The target is a single-stranded DNA-binding protein from Clostridium.

Target sequence: MNKVNLIGRVTKNIELSTYGEEGKYAKFFIAINEYNKNKKEKLTDFIQIVAWGNNAVFLSKYVNKGDLIGIEGKLKTKTYNRDGMKKYSTEIHINHCDLIKKVEKKIG

Starting nanobody, numbered sequentially along the chain: QVQLQESGGGVVGPGGSLRLACAFSGRTSSISIMAWFRQTPGEERDFVAAIFWRSGATSYGDFVEGRFTITRDNAKNTVNLQMNFLKPEDTADYYCAAAVRLSSDRLEEYWGQGTQVTVSS

In silico complex, binder last:
Amino acid sequence: MNKVNLIGRVTKNIELSTYGEEGKYAKFFIAINEYNKNKKEKLTDFIQIVAWGNNAVFLSKYVNKGDLIGIEGKLKTKTYNRDGMKKYSTEIHINHCDLIKKVEKKIG
Amino acid sequence: QVQLQESGGGVVGPGGSLRLACAFSGRTSSISIMAWFRQTPGEERDFVAAIFWRSGATSYGDFVEGRFTITRDNAKNTVNLQMNFLKPEDTADYYCAAAVRLSSDRLEEYWGQGTQVTVSS
């Protein structure tokens, strides 16, 4: 089983990218905060997300920096060559995403 | 349409516990995520906890520090927030929210009216 559920804040506005004639995708990061009781400090993980097709269009249209989103997807390992060495990166490929809460503007 | 109503708020001393309930009704088959937020006057709502409706996976805000537990009760059609070891800084209005996906490009968020939690000595 390869299933991932994440809730995090979008770190910057999401740009819609294209490939081929009609392919659409978006790559971005979400910030996931947690509190470390032992250090009494907030810890943040930045997780790379990849969205395709309608999910990419939805995210680029409706989700801005700071918005809280929920993601259902799977882990994917990307392998690439850098300086003649095989490298690995891990990213989340979205199956489904939802806007949980937009950033509220302060009044006054 | 999804309708949400919170209950279970009240006044408790430091270190005490409260159990909030969010009753949900209406077009609930489209619910994707149920969540709790809290708000003090003049501030934006802070994320407290969420549950993914299909998988049951849960997530918590950083200030929760393992003290709160979100669960769902299918028999009562509620989503509950068990709050333990309450601190004065947990004093806020607590809101239930639902993220609802109606189509590939139509998403709605629904909110309850809120329930006040006050932690005082």
């Amino acid at each position: 089983m390869n299933k991932v559920n994440l809730i995090g804040r979008v770190t910057k506005n999401i740009e819609l990218s294209t490939y081929g004639e009609e392919g659409k995708y978006a790559k971005f990061f979400i910030a996931i905060n947690e509190y470390n009781k032992n250090k009494k400090e907030k810890l943040t993980d930045f997780i790379q997300i990849v969205a395709w097709g309608n999910n990419a269009v939805f995210l680029s249209k409706y989700v801005n920096k700071g918005d809280l989103i929920g993601i259902e997807g799977k882990l994917k390992t990307k392998t690439y060559n850098r300086d003649g060495m095989k490298k690995y990166s891990t990213e989340i490929h979205i199956n489904h995403c939802d806007l949980i809460k937009k950033v509220e503007k302060k009044i006054g | 349409q999804v309708q949400l109503q919170e209950s279970g708020g009240g006044v408790v001393g430091p270190g005490g516990s409260l159990r909030l309930a969010c009753a949900f009704s209406g077009r609930t088959s489209s619910i994707s995520i149920m969540a709790w937020f809290r708000q003090t006057p003049g501030e934006e709502r802070d994320f407290v906890a969420a549950i993914f409706w299909r998988s049951g996976a849960t997530s918590y805000g950083d200030f929760v520090e393992g003290r709160f537990t979100i669960t769902r009760d299918n028999a009562k059609n509620t989503v509950n927030l068990q709050m333990n070891f309450l601190k004065p800084e947990d004093t806020a209005d607590y809101y239930c929210a639902a993220a609802v996906r109606l189509s590939s490009d139509r998403l709605e968020e629904y909110w309850g009216q809120g329930t006040q939690v006050t932690v005082s000595s």

All structures and effects on binding described here come from computation, not experiment.

What does F52→Y + S55→Y + A57→H do in the binder's CDR2?

Prediction: Affinity is lower, so the starting design remains the template, the best design so far. Binder F52 lies across target strand residues N5, L6, I7, G70, I71 and E72, while S55 grazes target N5 and A57 rests against it. Three larger side chains may crowd this patch, but the variant's placement is too uncertain to tell.

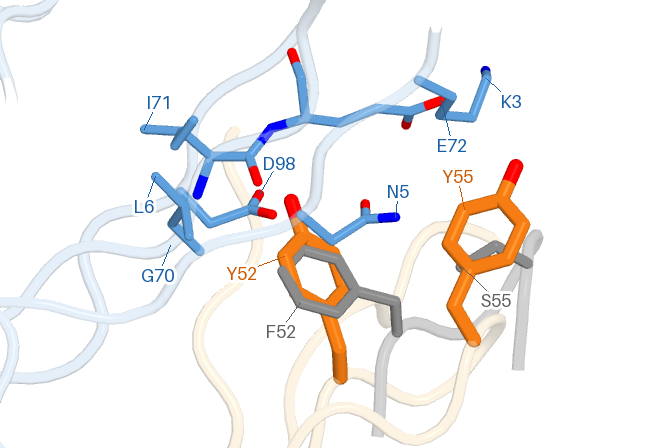
F52→Y and S55→Y near target N5, G70 and E72, with old side chains gray, new ones orange and target residues blue. Only one of the repeated predictions is pictured each time, with dashes for its possible hydrogen bonds; a bond that most other predictions lack is treated as absent in the text.

How does A50→L in CDR2 fare?

Prediction: A weaker binder is expected, and the template stays. Binder A50 only brushes target I7. Leucine suits that neighbor chemically, yet no reliable pose emerges, suggesting there is little room.

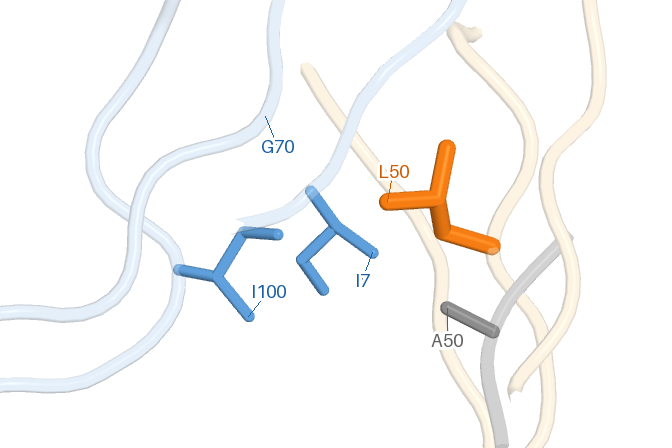
A50→L beside target I7, G70 and I100.

What follows from F52→G + S55→G + S59→Y?

Prediction: The swaps are damaging and are dropped. Glycines remove the binder's broad F52 contact and its light touch on target N5, while tyrosine enlarges position 59 beside target I7. Losing the ring is a plausible cause, though the complex cannot be modelled with confidence.

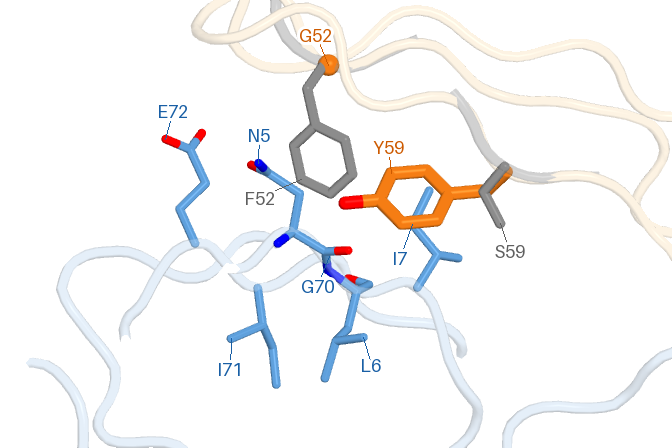
S59→Y and F52→G laid onto the template's pose, near target N5, I7 and G70.

What about S32→L in CDR1 + R101→N + S104→D in CDR3?

Prediction: Affinity falls, leaving the template unchanged. Binder S32 hydrogen-bonds to target D98, which leucine's side chain cannot do. Binder R101 lies against target H96 and bonds to the C97 backbone, perhaps beyond asparagine's reach, while S104 skims target N54 and F58. The new pose is uncertain.

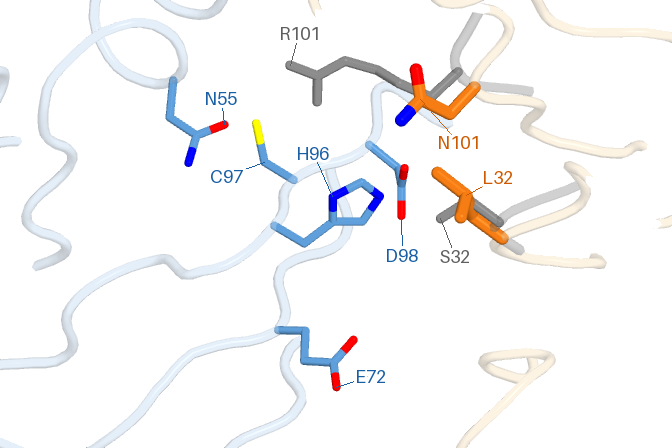
R101→N and S32→L around target H96, C97 and D98.

And S32→G alone?

Prediction: This swap is advantageous and gives a new template. The hydrogen bond to target D98 disappears, but binder I33 now packs against that residue. Removing the side chain may let CDR1 settle closer to the target strand.

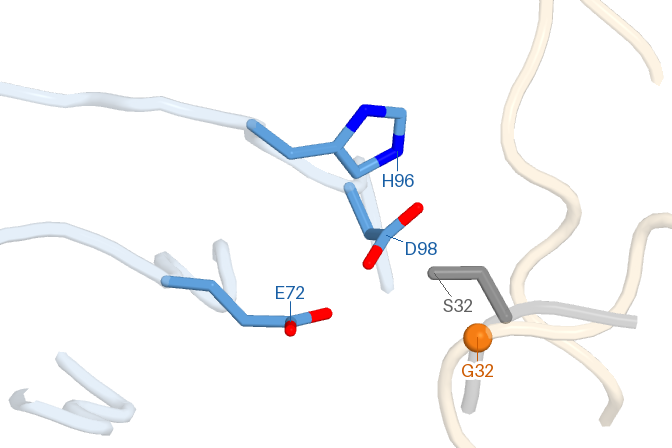
S32→G near target E72, H96 and D98.

How does F52→N + A99→L + E109→M compare?

Prediction: Affinity is much lower, and the template stands. Small, polar asparagine is probably a poor substitute for the binder's F52 ring over target I7 and G70. In CDR3, A99 lightly touches target D98 through I100, and E109 grazes target K102. Without a dependable pose, the three effects remain unresolved.

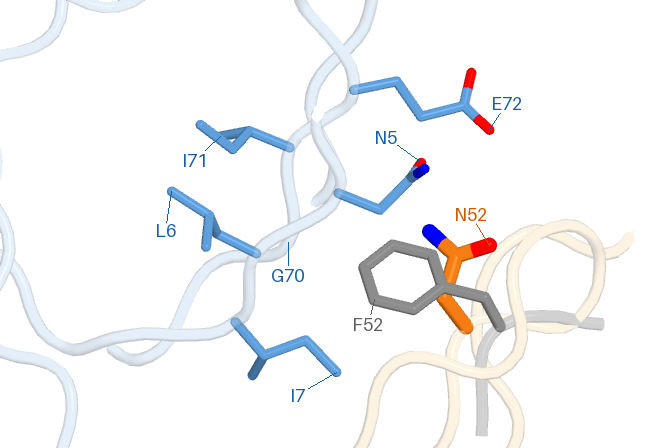
F52→N over target N5, I7, G70 and E72.

What comes of S30→G + D105→E + E109→Q?

Prediction: This variant is expected to be a stronger binder and becomes the template. Binder 105 trades a backbone hydrogen bond with target Y62 for packing on the same helix at F58. Binder Q109 lies against target L99 and bonds to the I100 backbone, plausibly because its amide can donate a hydrogen bond where glutamate cannot. Binder 30 has no lasting contact either way, while framework D62 gains target E34 and Y35. No swap earns sole credit.

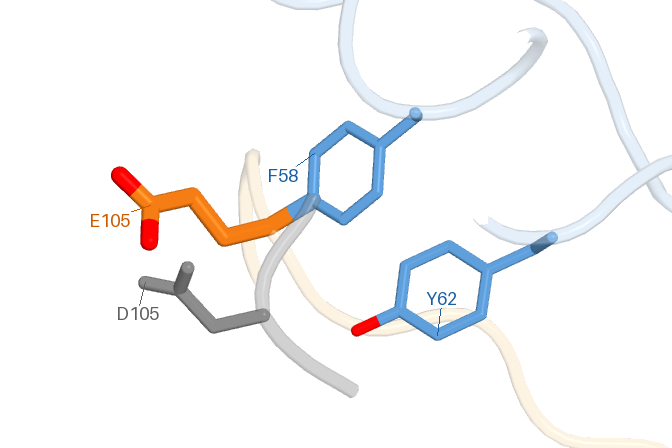
D105→E beside target F58 and Y62.

What happens with I33→S + F52→I + Q109→Y?

Prediction: The combination is severely damaging and is discarded. Binder 33 gives up packing on target G70, D98 and I100 for a bond to the L99 backbone. Binder I52 keeps target I7 and G70 and gains I100, but loses N5 and E72, while Y109 moves its backbone bond from target I100 to K102. The nanobody shifts, breaking framework F37's contacts with target L68 and I100 and E44's salt bridge to target K101. The new bonds apparently do not repay these losses.

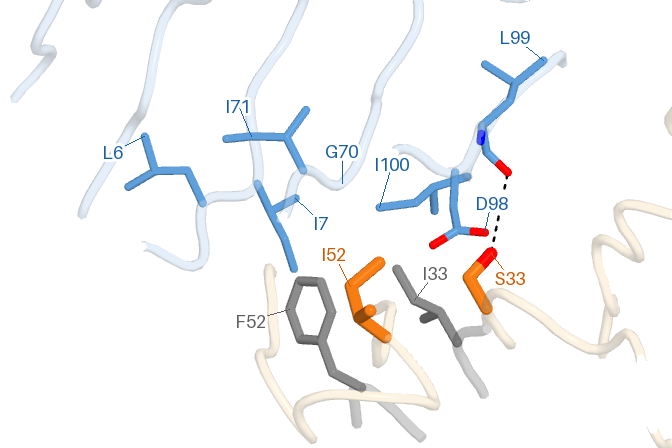
F52→I and I33→S near target I7, G70, L99 and I100.

How does the template take A35→L + A50→V + R106→F?

Prediction: A far weaker binder is expected, so none is kept. These binder positions only graze target I100, I7 and F58, respectively. No trustworthy pose results; enlarging the two alanines may overfill tight spaces.

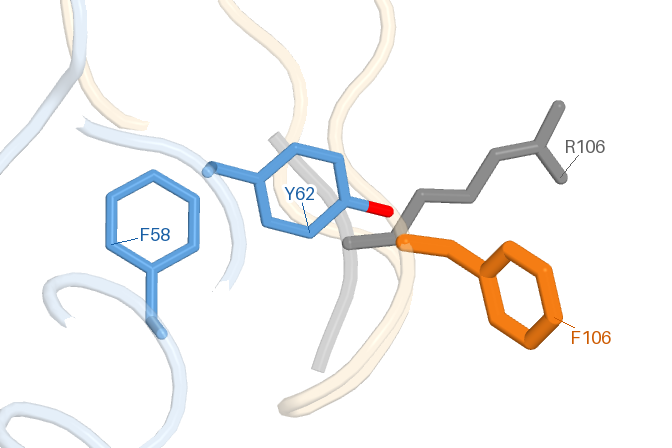
R106→F near target F58 and Y62.

What is the effect of R54→Y + A57→Q + Q109→Y?

Prediction: Affinity drops sharply, and the template is retained. The binder loses a positive charge near target E72 and H96, gains bulk against target N5, and gives up the glutamine that bonds to target I100. Any of these could matter, as the variant cannot be placed reliably.

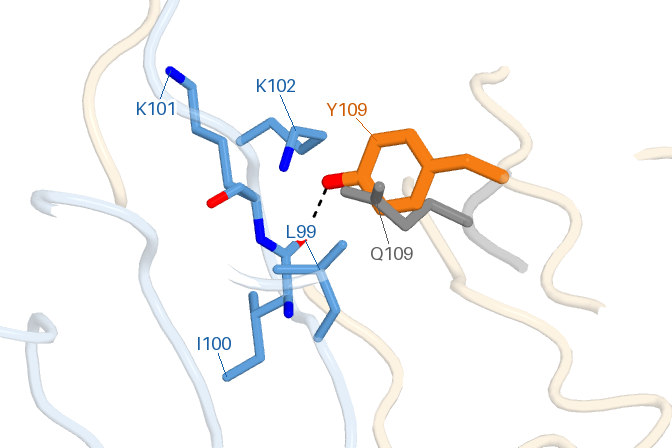
Q109→Y alongside target L99 through K102.

What do I33→K + E105→I bring?

Prediction: They are highly damaging and are left behind. Binder I33 covers target G70, D98 and I100, and E105 leans on target F58. Lysine could pair with the aspartate, but burying its charge beside I100 may be costly. The pose is too doubtful to confirm this.

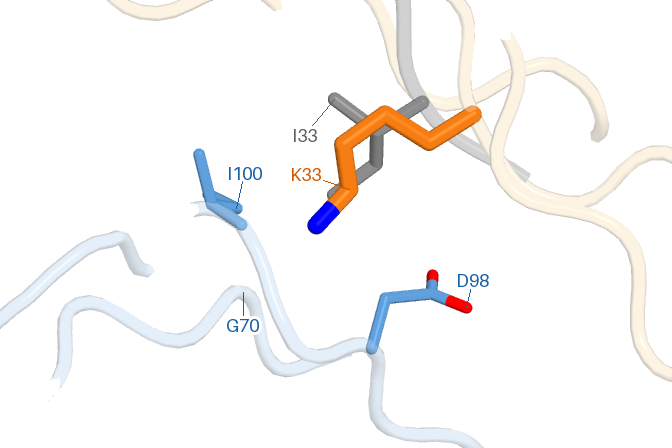
I33→K near target G70, D98 and I100.

How does R54→L behave by itself?

Prediction: Affinity is lower, so arginine stays. Binder R54 makes only glancing contact with target E72 and H96, and leucine makes no steady contact. Attraction to the acidic E72 probably counts even without close packing.

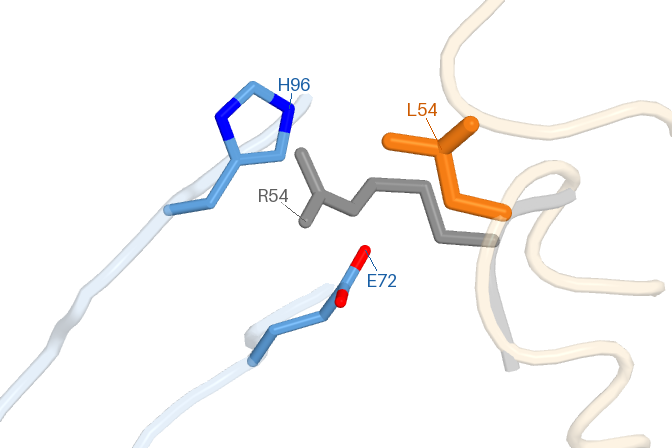
R54→L near target E72 and H96.

What about G32→Y + I33→N in CDR1?

Prediction: This should be a much weaker binder, and the template holds. Tyrosine adds bulk where binder G32 skirts target D98, and asparagine makes binder 33 polar where it meets target G70 and I100. Crowding and lost hydrophobic contact are both plausible, with no clear pose to distinguish them.

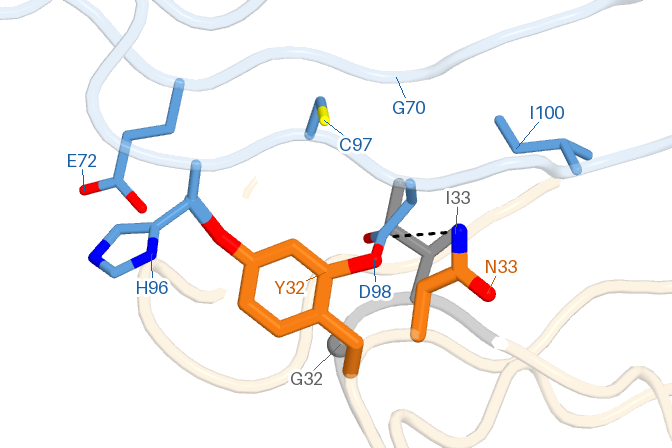
I33→N and G32→Y near target H96, D98 and I100.

What does A99→P + S104→G do in CDR3?

Prediction: Affinity is higher, and both swaps enter the template. Binder P99 packs on target I100, which alanine only brushed, while G104 still grazes target F58. As the pose shifts, framework R45 gains a backbone bond to target K101 and F47 moves from target I7 to I100. F37 loses target L68, and binder E44 nears the like-charged target E104. The pair may favor a better-fitting loop shape.

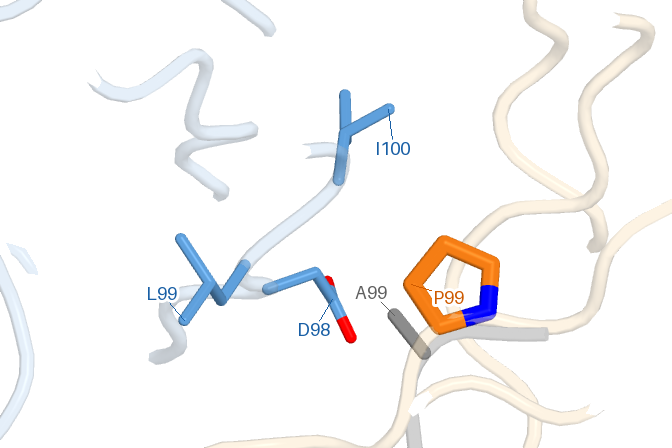
A99→P beside target D98, L99 and I100.

How do L102→I + S103→L fare?

Prediction: They are damaging and are not adopted. Binder 102 keeps its backbone bond with target C97 and its packing on L99, adding target Y62. Binder L103 packs on target N55 and F58, where serine hardly reached F58. These added contacts do not explain the decline.

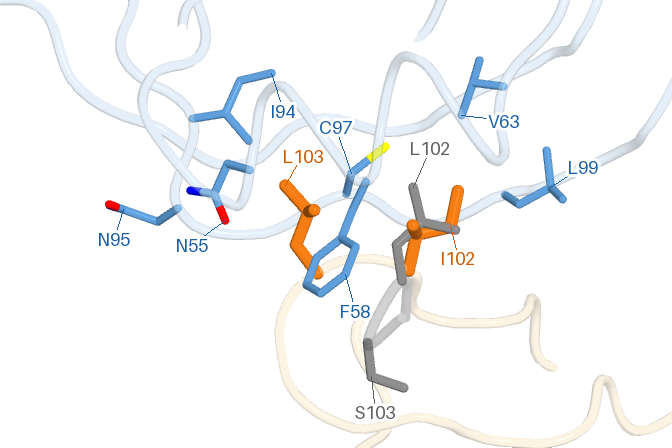
L102→I and S103→L near target N55, F58, C97 and L99.

What results from I33→V + S59→D + S103→Y?

Prediction: A stronger binder is expected, and it takes over as template. Binder V33 still packs on target I100, and in a shifted pose its backbone bonds to target D98. The backbones of binder G32 and G30 also bond to target D98 and H96, respectively. Binder D59 loosens contact with target I7, Y103 has no stable partner, and framework D62 loses a salt bridge to target K42. The shorter valine may let CDR1 approach, though it is not tested alone.

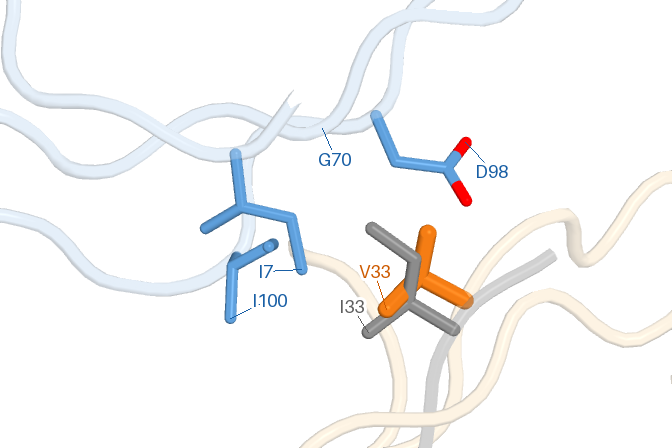
I33→V near target G70, D98 and I100.

What if two positions revert, with D59→S + P99→A?

Prediction: Affinity decreases, so D59 and P99 remain. Binder 59 only skims target I7 either way, while binder 99 moves from target D98 to I100. All three CDR1 backbone bonds vanish, despite a new salt bridge from binder E65 to target K37. Proline may help position the loops, but the two reversions are not separated.

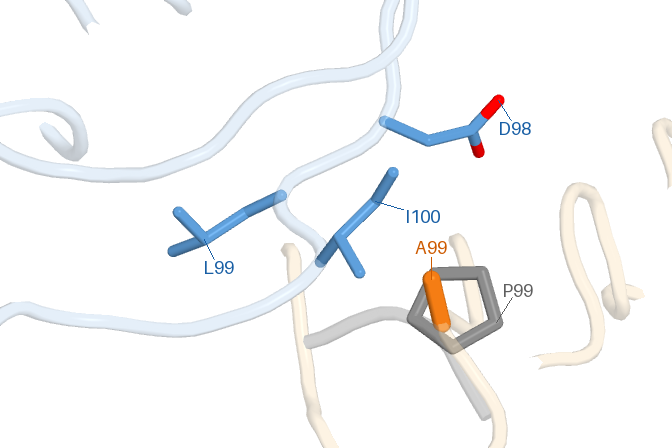
P99→A beside target D98, L99 and I100.

What does L107→F do in CDR3?

Prediction: The swap is strongly damaging, and leucine is kept. Both binder side chains pack on target F58 and Y62, with the ring contacting target L99 in place of K102. The three CDR1 backbone bonds are lost, suggesting that extra bulk against the helix disturbs the fit elsewhere.

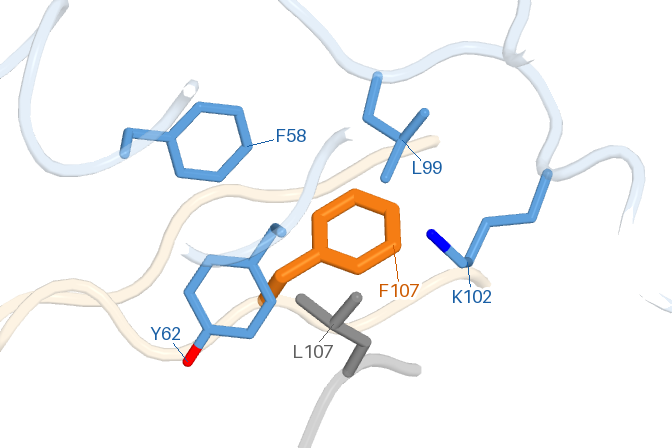
L107→F among target F58, Y62, L99 and K102.

How does A50→W + R54→Y + D59→W compare?

Prediction: Affinity is far lower, and the template is unchanged. Binder W50 reaches target I7, L68 and I100, but Y54 forfeits arginine's salt bridge to target E72 and hydrogen bond to H96, and W59 finds no steady partner. Binder F47, F52 and W111 lose target L68, E72 and K101, respectively, so W50 may be wedging the surfaces apart.

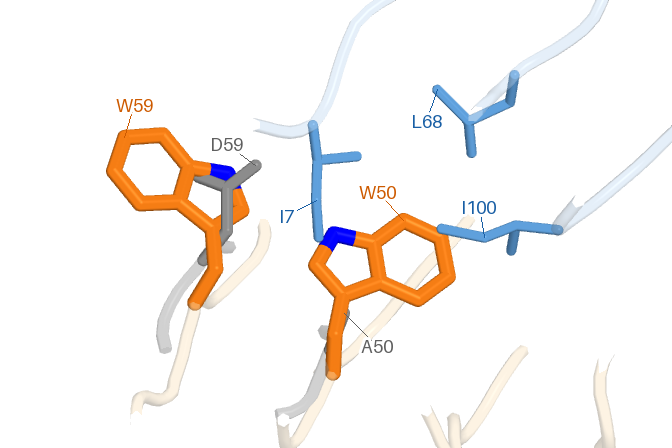
A50→W and D59→W near target I7, L68 and I100.

The best design overall carries S30→G + S32→G + I33→V + S59→D + A99→P + S103→Y + S104→G + D105→E + E109→Q. Its predicted affinity is far higher than the start's, and its interface is modelled with confidence.

Final sequence: QVQLQESGGGVVGPGGSLRLACAFSGRTSGIGVMAWFRQTPGEERDFVAAIFWRSGATDYGDFVEGRFTITRDNAKNTVNLQMNFLKPEDTADYYCAAPVRLYGERLEQYWGQGTQVTVSS

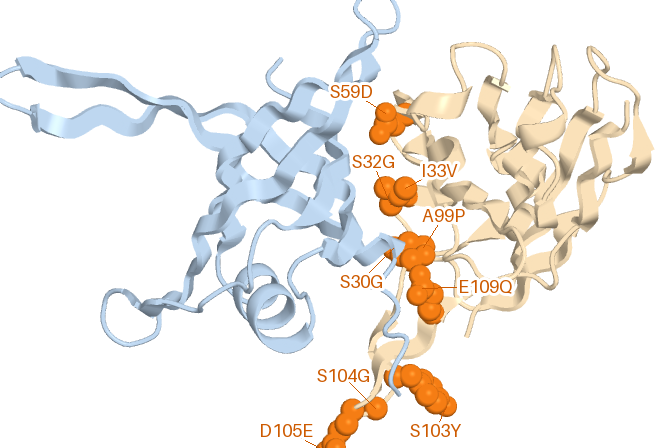
The final complex, with the target pale blue, the binder pale orange and side chains that differ from the start as orange spheres.

The predictions favor a close fit to this target's strands. In the binder's CDR1, that means glycine at 32 and a compact hydrophobic residue at 33, with the backbone bonding to target H96 and D98. In CDR2, they favor phenylalanine at 52 across target N5, I7 and G70 through E72, though it was only replaced in combinations, and positively charged arginine at 54 beside target E72.

In the favored CDR3, P99 and V100 lie along target D98 and L99, Q109 offers an amide to the target I100 backbone, and leucines at 102 and 107 meet the target helix. Framework F37, F47 and W111 supply aromatic packing on target L68, I100 and K101. The predictions argue against bulk at binder 32 and 50, polar or charged residues at 33, and aromatic rings at 107 or 109, although only the cases at 50 and 107 rest on single swaps. Added contacts alone are a poor guide, especially when they cost the CDR1 backbone bonds.